Student: An aspartate on a target loop sits among aromatic and basic side chains of this nanobody. The target is a bacterial polymerase nucleotidyl transferase domain-containing protein.

Target sequence: MRPSEALSMHRARIREIALSHHVSGVRVFGSASRGEDGIDSDLDLLVEPTAQTTLMDIGAIRYELRTLLGIEVDVLTPAGLPLKFRDRVLREAVPL

Starting nanobody: QVQLVESGGGLVQAGGSLRLSCAASGFTISTAWMGWYRQAPGKQRELVAAINTQGITYYADFVKGRFTISRGNAKNTVYLQMNSLSVEDTAVYYCATKVRRPGYPTSVRYWGQGTQVTVSS

Structure prediction before any mutation:
């Protein structure tokens, strides 16, 4: 299953899982956001942290979505993006 | 620093079996996606099998239950057991991983040098 297919089939459940872990929003970026994904692509997610967000929350989102979808899922925060790419990623990221 | 070294290729008769190995260094295979690709002459490289960080496996349709990907965590090695080989399986087989690296917004893919598998009729 390609990441874009996973988004099409499971959008609401993906959003629900992410938001259950102390984040205030979730966006998609990378090849899936551009429609350039293949079967071996990752689902790249950007989450908006709150004051309560910990690394345990980020890890839990990643783990639970990998389990649900059976594909590789990366989960980052804006601060976790390399400075070189941060502005571009923030501009192209699409809300779920 | 990330290195992947394939071995176990060779010449085998149709119907035979081979076990490919991919020894990894510079990272721990249990924390990474691992994949086997193949490339026949004049063809594009194609995904054969993969195993994710949670042990969930993927097989291309042409595998038809003949191949099995697995991890040997103690040896930091991923395997591809190939059974019931046919001439159409003749290709160079490549091991690959996806590793998160500092300074990159997405995972970076790394490849081994490949091992030749030749199936004779």
């Amino acid at each position: 299953m390609r990441p874009s297919e996973a988004l099409s089939m499971h959008r609401a459940r993906i959003r629900e899982i992410a938001l259950s872990h102390h984040v205030s929003g979730v966006r998609v970026f990378g090849s899936a956001s551009r429609g350039e994904d293949g079967i071996d692509s990752d689902l790249d997610l950007l989450v908006e942290p709150t004051a309560q967000t910990t690394l345990m929350d980020i890890g839990a989102i990643r783990y639970e979505l990998r389990t649900l979808l059976g594909i590789e899922v990366d989960v980052l925060t804006p601060a976790g993006l390399p400075l070189k790419f941060r502005d571009r990623v923030l501009r192209e990221a699409v809300p779920l | 620093q990330v290195q992947l070294v394939e071995s176990g290729g060779g010449l085998v008769q149709a119907g035979g079996s081979l076990r490919l190995s991919c020894a990894a260094s510079g990272f721990t295979i249990s924390t990474a996606w691992m994949g086997w690709y193949r490339q026949a002459p004049g063809k594009q490289r194609e995904l054969v099998a993969a195993i994710n960080t949670q042990g969930i496996t993927y097989y291309a349709d042409f595998v038809k239950g003949r191949f099995t990907i697995s991890r040997g965590n103690a040896k930091n090695t991923v395997y591809l057991q190939m059974n019931s080989l046919s001439v159409e399986d003749t290709a160079v087989y490549y091991c690959a991983t996806k590793v998160r690296r500092p300074g990159y917004p997405t995972s970076v893919r790394y490849w081994g040098q490949g091992t030749q598998v030749t199936v004779s009729s």

Which aspartate is it?

Tutor: Target Asp40, numbering each chain sequentially rather than by an antibody scheme. Every edit is on the binder. All structures and binding outcomes here are computed, not measured.

Student: Would glutamine in place of Lys98, with serine in place of Pro105, change binding?

Tutor: Yes, predicted binding is far weaker, with no reliable pose. In CDR3, Lys98 ordinarily forms a salt bridge with target Asp42 and hydrogen-bonds to Asp40's backbone, while Pro105 rests against target Pro82 and Phe85. Either loss could matter.

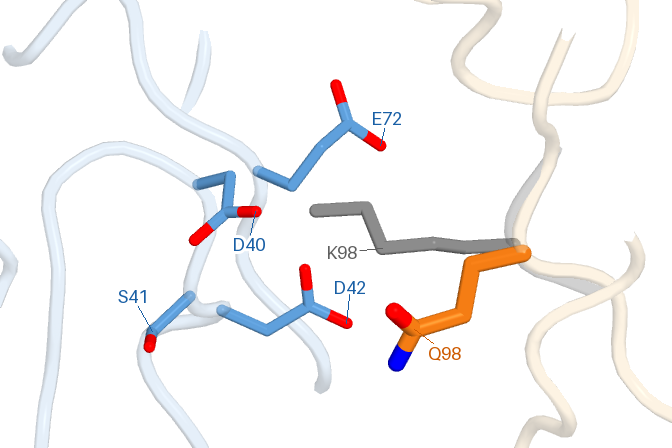
Glutamine (orange) in place of Lys98 (gray), overlaid on the earlier pose, with target Asp40 and Asp42 in blue. Throughout, dashed lines are the polar contacts of just the one model drawn; the description keeps to bonds found in a majority of the models.

Student: What happens with just alanine in place of Lys98?

Tutor: Predicted binding drops sharply, and no convincing complex forms. Alanine cannot reach or charge-pair with target Asp42, suggesting this acidic patch needs the lysine.

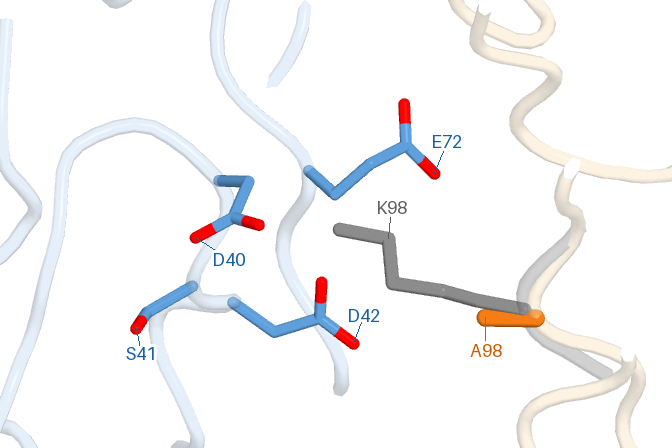
Alanine in place of Lys98, overlaid on the earlier pose near target Asp40 and Asp42.

Student: Is glutamine in place of Arg100, with phenylalanine in place of Tyr104, an improvement or a liability?

Tutor: A large predicted liability, leaving the pose uncertain. Arg100 starts against target Leu76, and Tyr104 grazes target Pro82 and Phe85. A charge and a hydroxyl disappear together, so their effects are inseparable.

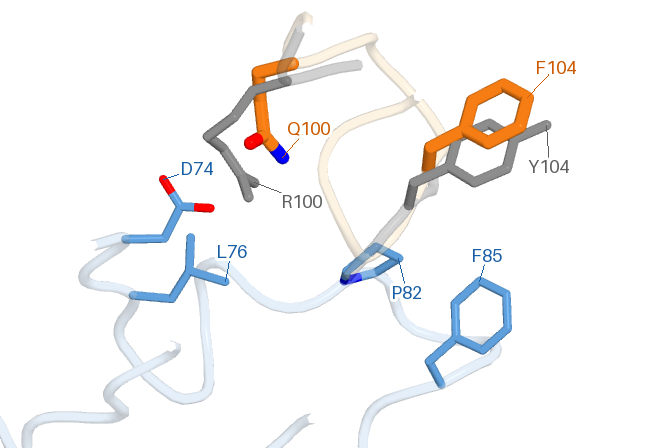
Glutamine in place of Arg100 and phenylalanine in place of Tyr104, overlaid on the earlier pose near target Leu76 and Phe85.

Student: True or false: tyrosine in place of Pro105 would favor binding.

Tutor: False; it is predicted to disfavor binding greatly, with no dependable pose. Proline's compact ring fits against target Pro82 and Phe85, where tyrosine may be too bulky.

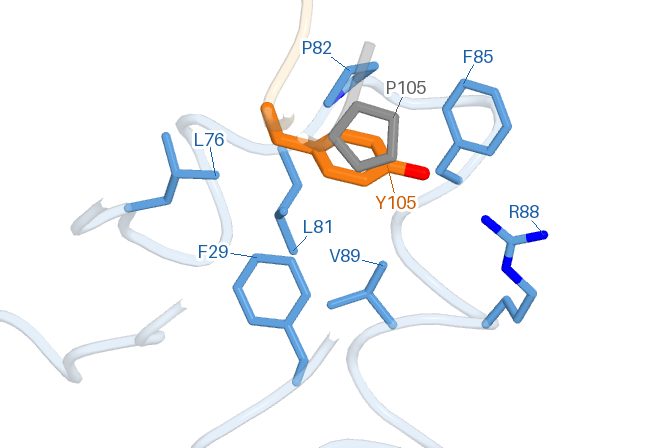
Tyrosine in place of Pro105, overlaid on the earlier pose near target Pro82 and Phe85.

Student: Would valine in place of Asn52 make the nanobody bind differently?

Tutor: Yes, more strongly in the prediction, so this becomes the running best. Asparagine only brushes target Gly70, Ile71 and Glu72. Valine settles against Gly70 and Ile71, and its backbone hydrogen-bonds to target Arg66. A small nonpolar group seems to seat CDR2 better. Nearby, binder Thr31 gains a backbone hydrogen bond to Arg66, while binder Thr53 loses its hydrogen bond there.

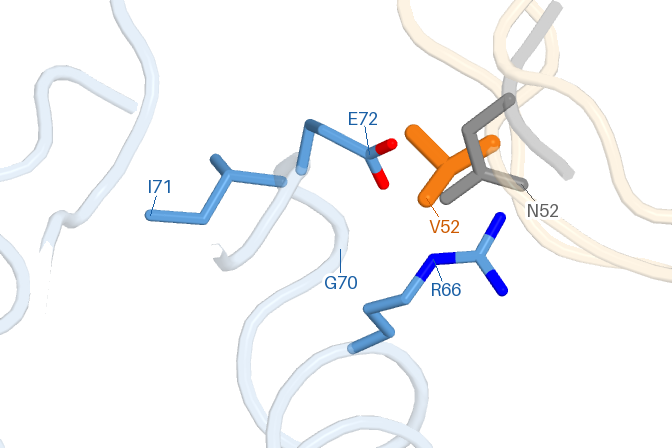
Valine in place of Asn52, beside target Arg66, Gly70 and Ile71.

Student: What happens with lysine in place of Arg100 and arginine in place of Thr106?

Tutor: Modelled binding falls steeply, and the pose becomes unreliable. In the running best, Arg100 skims target Asp74 and Thr106 lies against target Asp44. Arginine might crowd the latter spot despite its complementary charge, but neither edit is isolated.

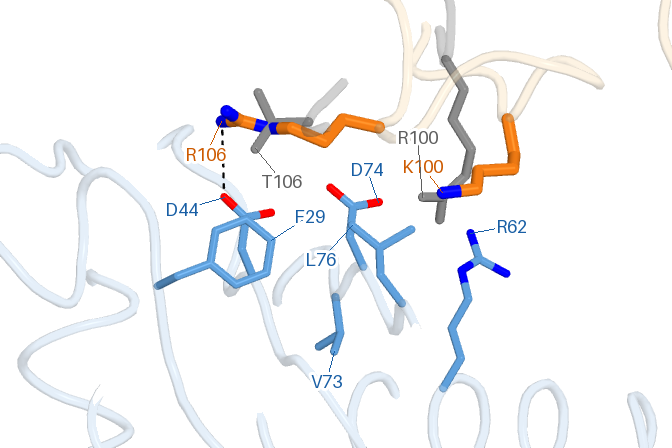
Lysine in place of Arg100 and arginine in place of Thr106, near target Asp44 and Asp74.

Student: Does isoleucine in place of Trp33 help, or is it a liability?

Tutor: It's a severe predicted liability, yielding no credible pose. This CDR1 tryptophan lies against target Glu72, and isoleucine probably cannot replace its broad, flat surface.

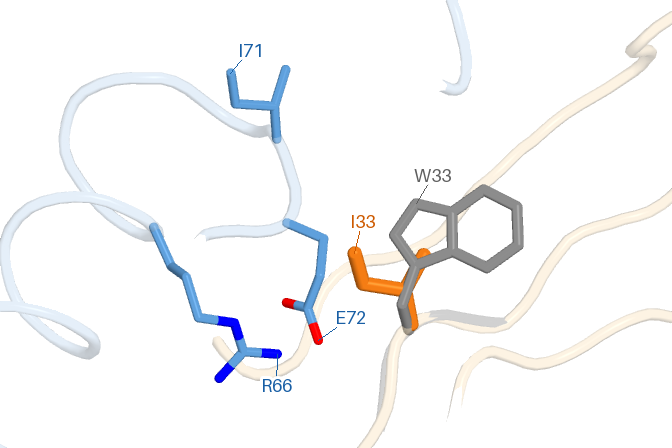
Isoleucine in place of Trp33, overlaid on the earlier pose near target Glu72.

Student: True or false: alanine in place of Arg109 would favor binding.

Tutor: False; expected binding is much weaker, with no settled pose. Alanine cannot keep arginine's salt bridge to target Asp40, which may be an anchor.

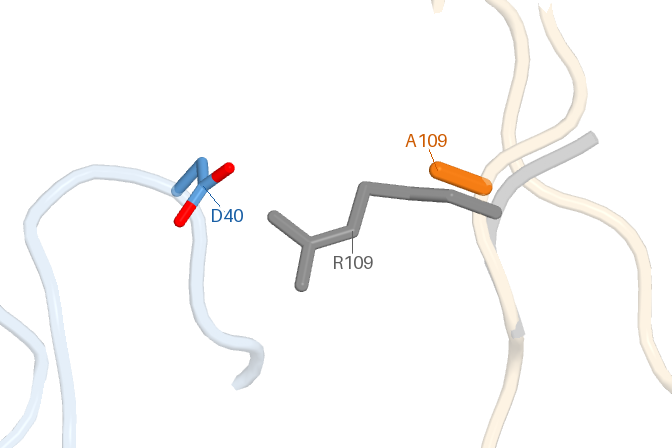
Alanine in place of Arg109, beside target Asp40.

Student: Would lysine in place of both Arg100 and Arg109 change binding?

Tutor: Yes, predicted binding strengthens, and both edits carry forward. Lys100 forms a salt bridge with target Asp74, which arginine hardly contacts, and Lys109 keeps the bridge to target Asp40. Binder Tyr104 also settles onto target Phe85, although binder Thr106 and Ser107 lose contacts. Neither lysine earns sole credit, but the result points toward Arg106 as the problem in the earlier pairing.

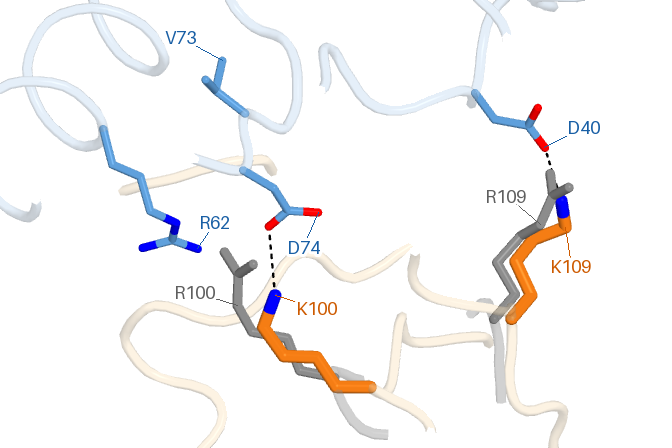
Lysine in place of Arg100 and Arg109, near target Asp74 and Asp40.

Student: What happens with arginine in place of Lys98?

Tutor: Computed binding plunges, and no trustworthy pose remains. The charge is unchanged, so the fit to target Asp42 and Asp40's backbone apparently depends on lysine's smaller tip.

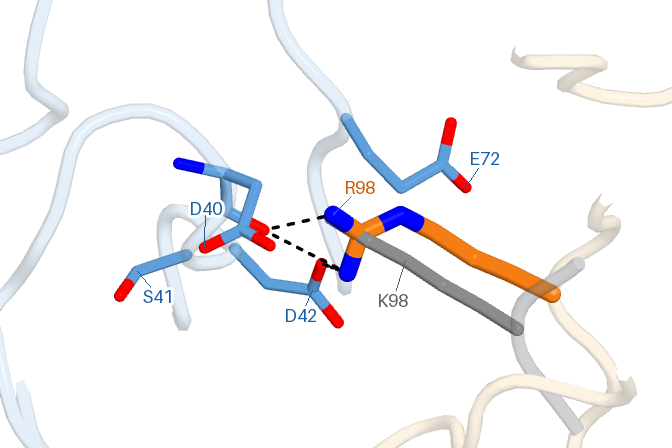
Arginine in place of Lys98, near target Asp40 and Asp42.

Student: Is arginine in place of Tyr104 an improvement or a liability?

Tutor: A predicted liability. Tyrosine leans on target Phe85, whereas arginine only grazes it, and binder Pro105 loses its packing against target Pro82. This nonpolar patch probably prefers a ring to a charge.

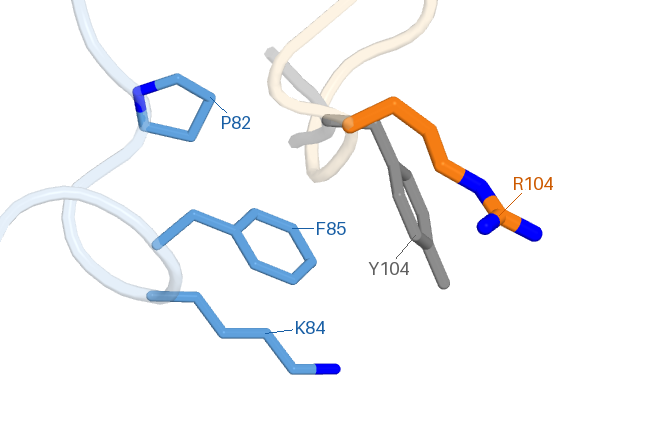
Arginine in place of Tyr104, near target Pro82, Lys84 and Phe85.

Student: True or false: valine in place of Gly103 would favor binding.

Tutor: False; modelled binding is far weaker. Both residues scarcely reach target Pro82 and Phe85. Binder Pro105 slips off Pro82, but other contacts appear, so contacts alone don't explain the drop. The loop may need glycine's backbone freedom.

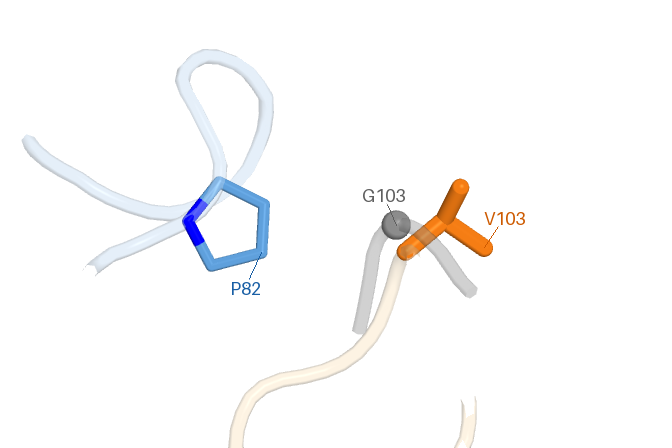
Valine in place of Gly103, near target Pro82.

Student: Would leucine in place of Gln54, with arginine in place of Lys98, alter binding?

Tutor: Yes, it is predicted to weaken greatly, leaving no clear pose. Gln54 has no consistent target contact in the running best. Arginine at 98 already does comparable damage alone, so leucine evidently offers no rescue.

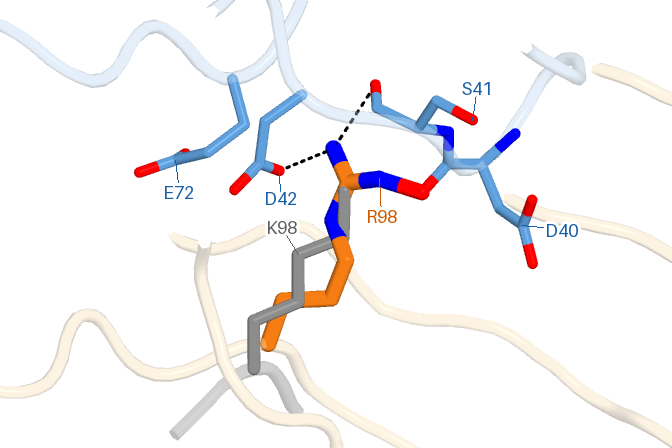
Arginine in place of Lys98, beside target Asp40, Asp42 and Glu72.

Student: What happens with valine in place of Pro105 and histidine in place of Thr106?

Tutor: Predicted binding goes down. Valine keeps target Pro82 and Phe85 but trades target Val89 for Phe29. Histidine hydrogen-bonds to target Asp44, which threonine now only brushes. These contacts don't explain the decline; losing proline's rigidity might.

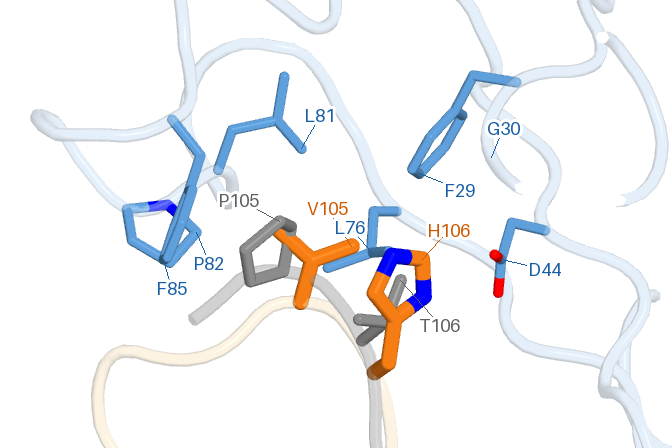
Valine in place of Pro105 and histidine in place of Thr106, near target Phe29, Asp44 and Phe85.

Student: Does tyrosine in place of Ala32, with asparagine in place of Thr53, help or hurt?

Tutor: It hurts predicted binding badly, and the placement becomes uncertain. Both original residues lightly touch target Arg66. Larger side chains may crowd that helix, though either edit could be responsible.

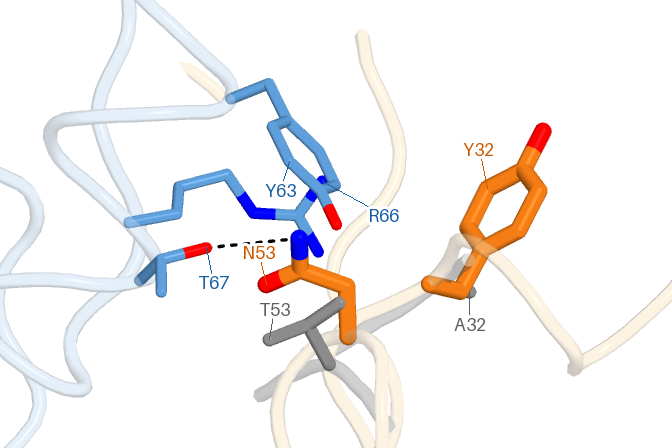
Tyrosine in place of Ala32 and asparagine in place of Thr53, near target Arg66 and Thr67.

Student: True or false: asparagine in place of Val52, with glycine in place of Tyr104, would favor binding.

Tutor: False; computed binding is much weaker. Asparagine hydrogen-bonds to target Arg66's backbone but gives up valine's fit against target Gly70 and Ile71. Glycine removes the ring lying on target Phe85. Both packing losses plausibly contribute.

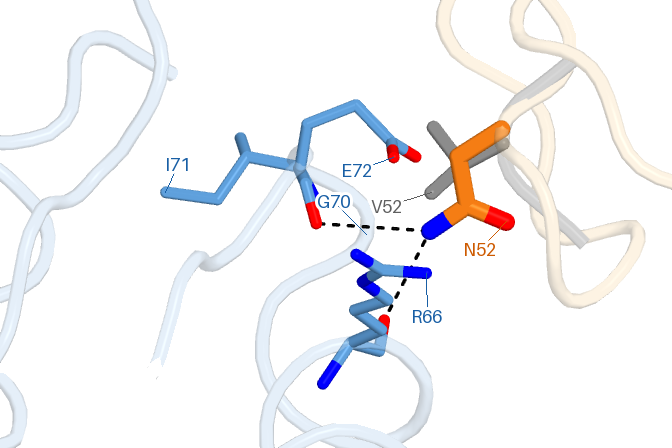
Asparagine in place of Val52, near target Arg66, Gly70 and Ile71.

Student: Would lysine in place of Ile56 leave binding any different?

Tutor: Yes, it is expected to be stronger, making this the running best. Both side chains rest on target Gly70, so the contacts don't explain the gain. Extra positive charge may suit this acidic site.

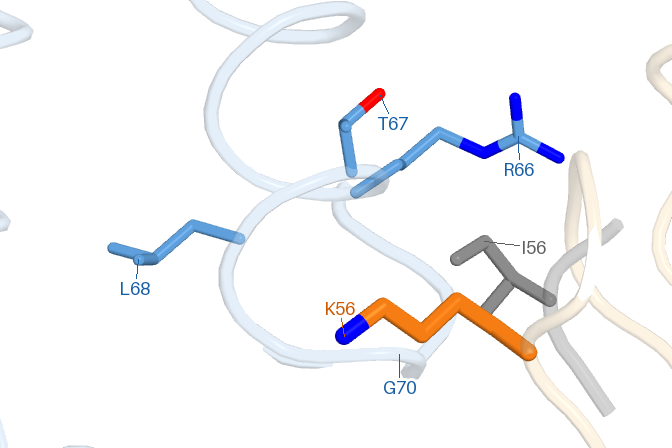
Lysine in place of Ile56, near target Thr67, Leu68 and Gly70.

Student: What happens with isoleucine in place of Trp33 on this running best?

Tutor: Predicted binding again falls sharply, without a reliable pose. The added lysines apparently cannot compensate for losing tryptophan's ring against target Glu72.

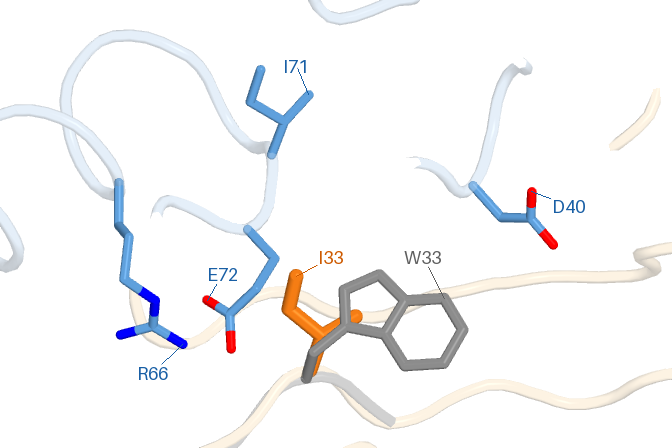
Isoleucine in place of Trp33, overlaid on the earlier pose near target Asp40 and Glu72.

Student: Which design is best overall?

Tutor: The one with valine in place of Asn52 and lysine in place of Ile56, Arg100 and Arg109. Its predicted binding is far better than the starting design's, with moderate confidence in the interface.

Final sequence: QVQLVESGGGLVQAGGSLRLSCAASGFTISTAWMGWYRQAPGKQRELVAAIVTQGKTYYADFVKGRFTISRGNAKNTVYLQMNSLSVEDTAVYYCATKVKRPGYPTSVKYWGQGTQVTVSS

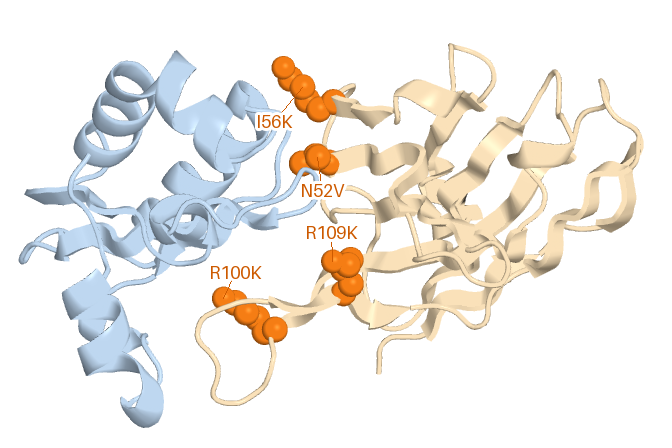
The final complex, with the target pale blue, the binder pale orange and the changed side chains as orange spheres.

Student: What does this target want from a binder?

Tutor: The predictions favor well-fitted positive charges facing target Asp40 and Asp42: specifically lysine at binder position 98, and lysine or arginine at 109. Binder Tyr37 adds a hydrogen bond to Asp40. Lysines at 56 and 100 also belong to the favored design, though Lys100's bridge to target Asp74 is absent from the final prediction.

Around those charges, the predictions favor snug packing: binder Trp33 on target Glu72, binder Val52 on target Arg66, Gly70 and Ile71, and binder Tyr104 and Pro105 on the nonpolar patch around target Phe85, with glycine kept at 103. They disfavor removing the charge at 98 or 109, shrinking Trp33, adding bulk at 103 or 105, putting arginine at 104, and treating arginine and lysine as interchangeable.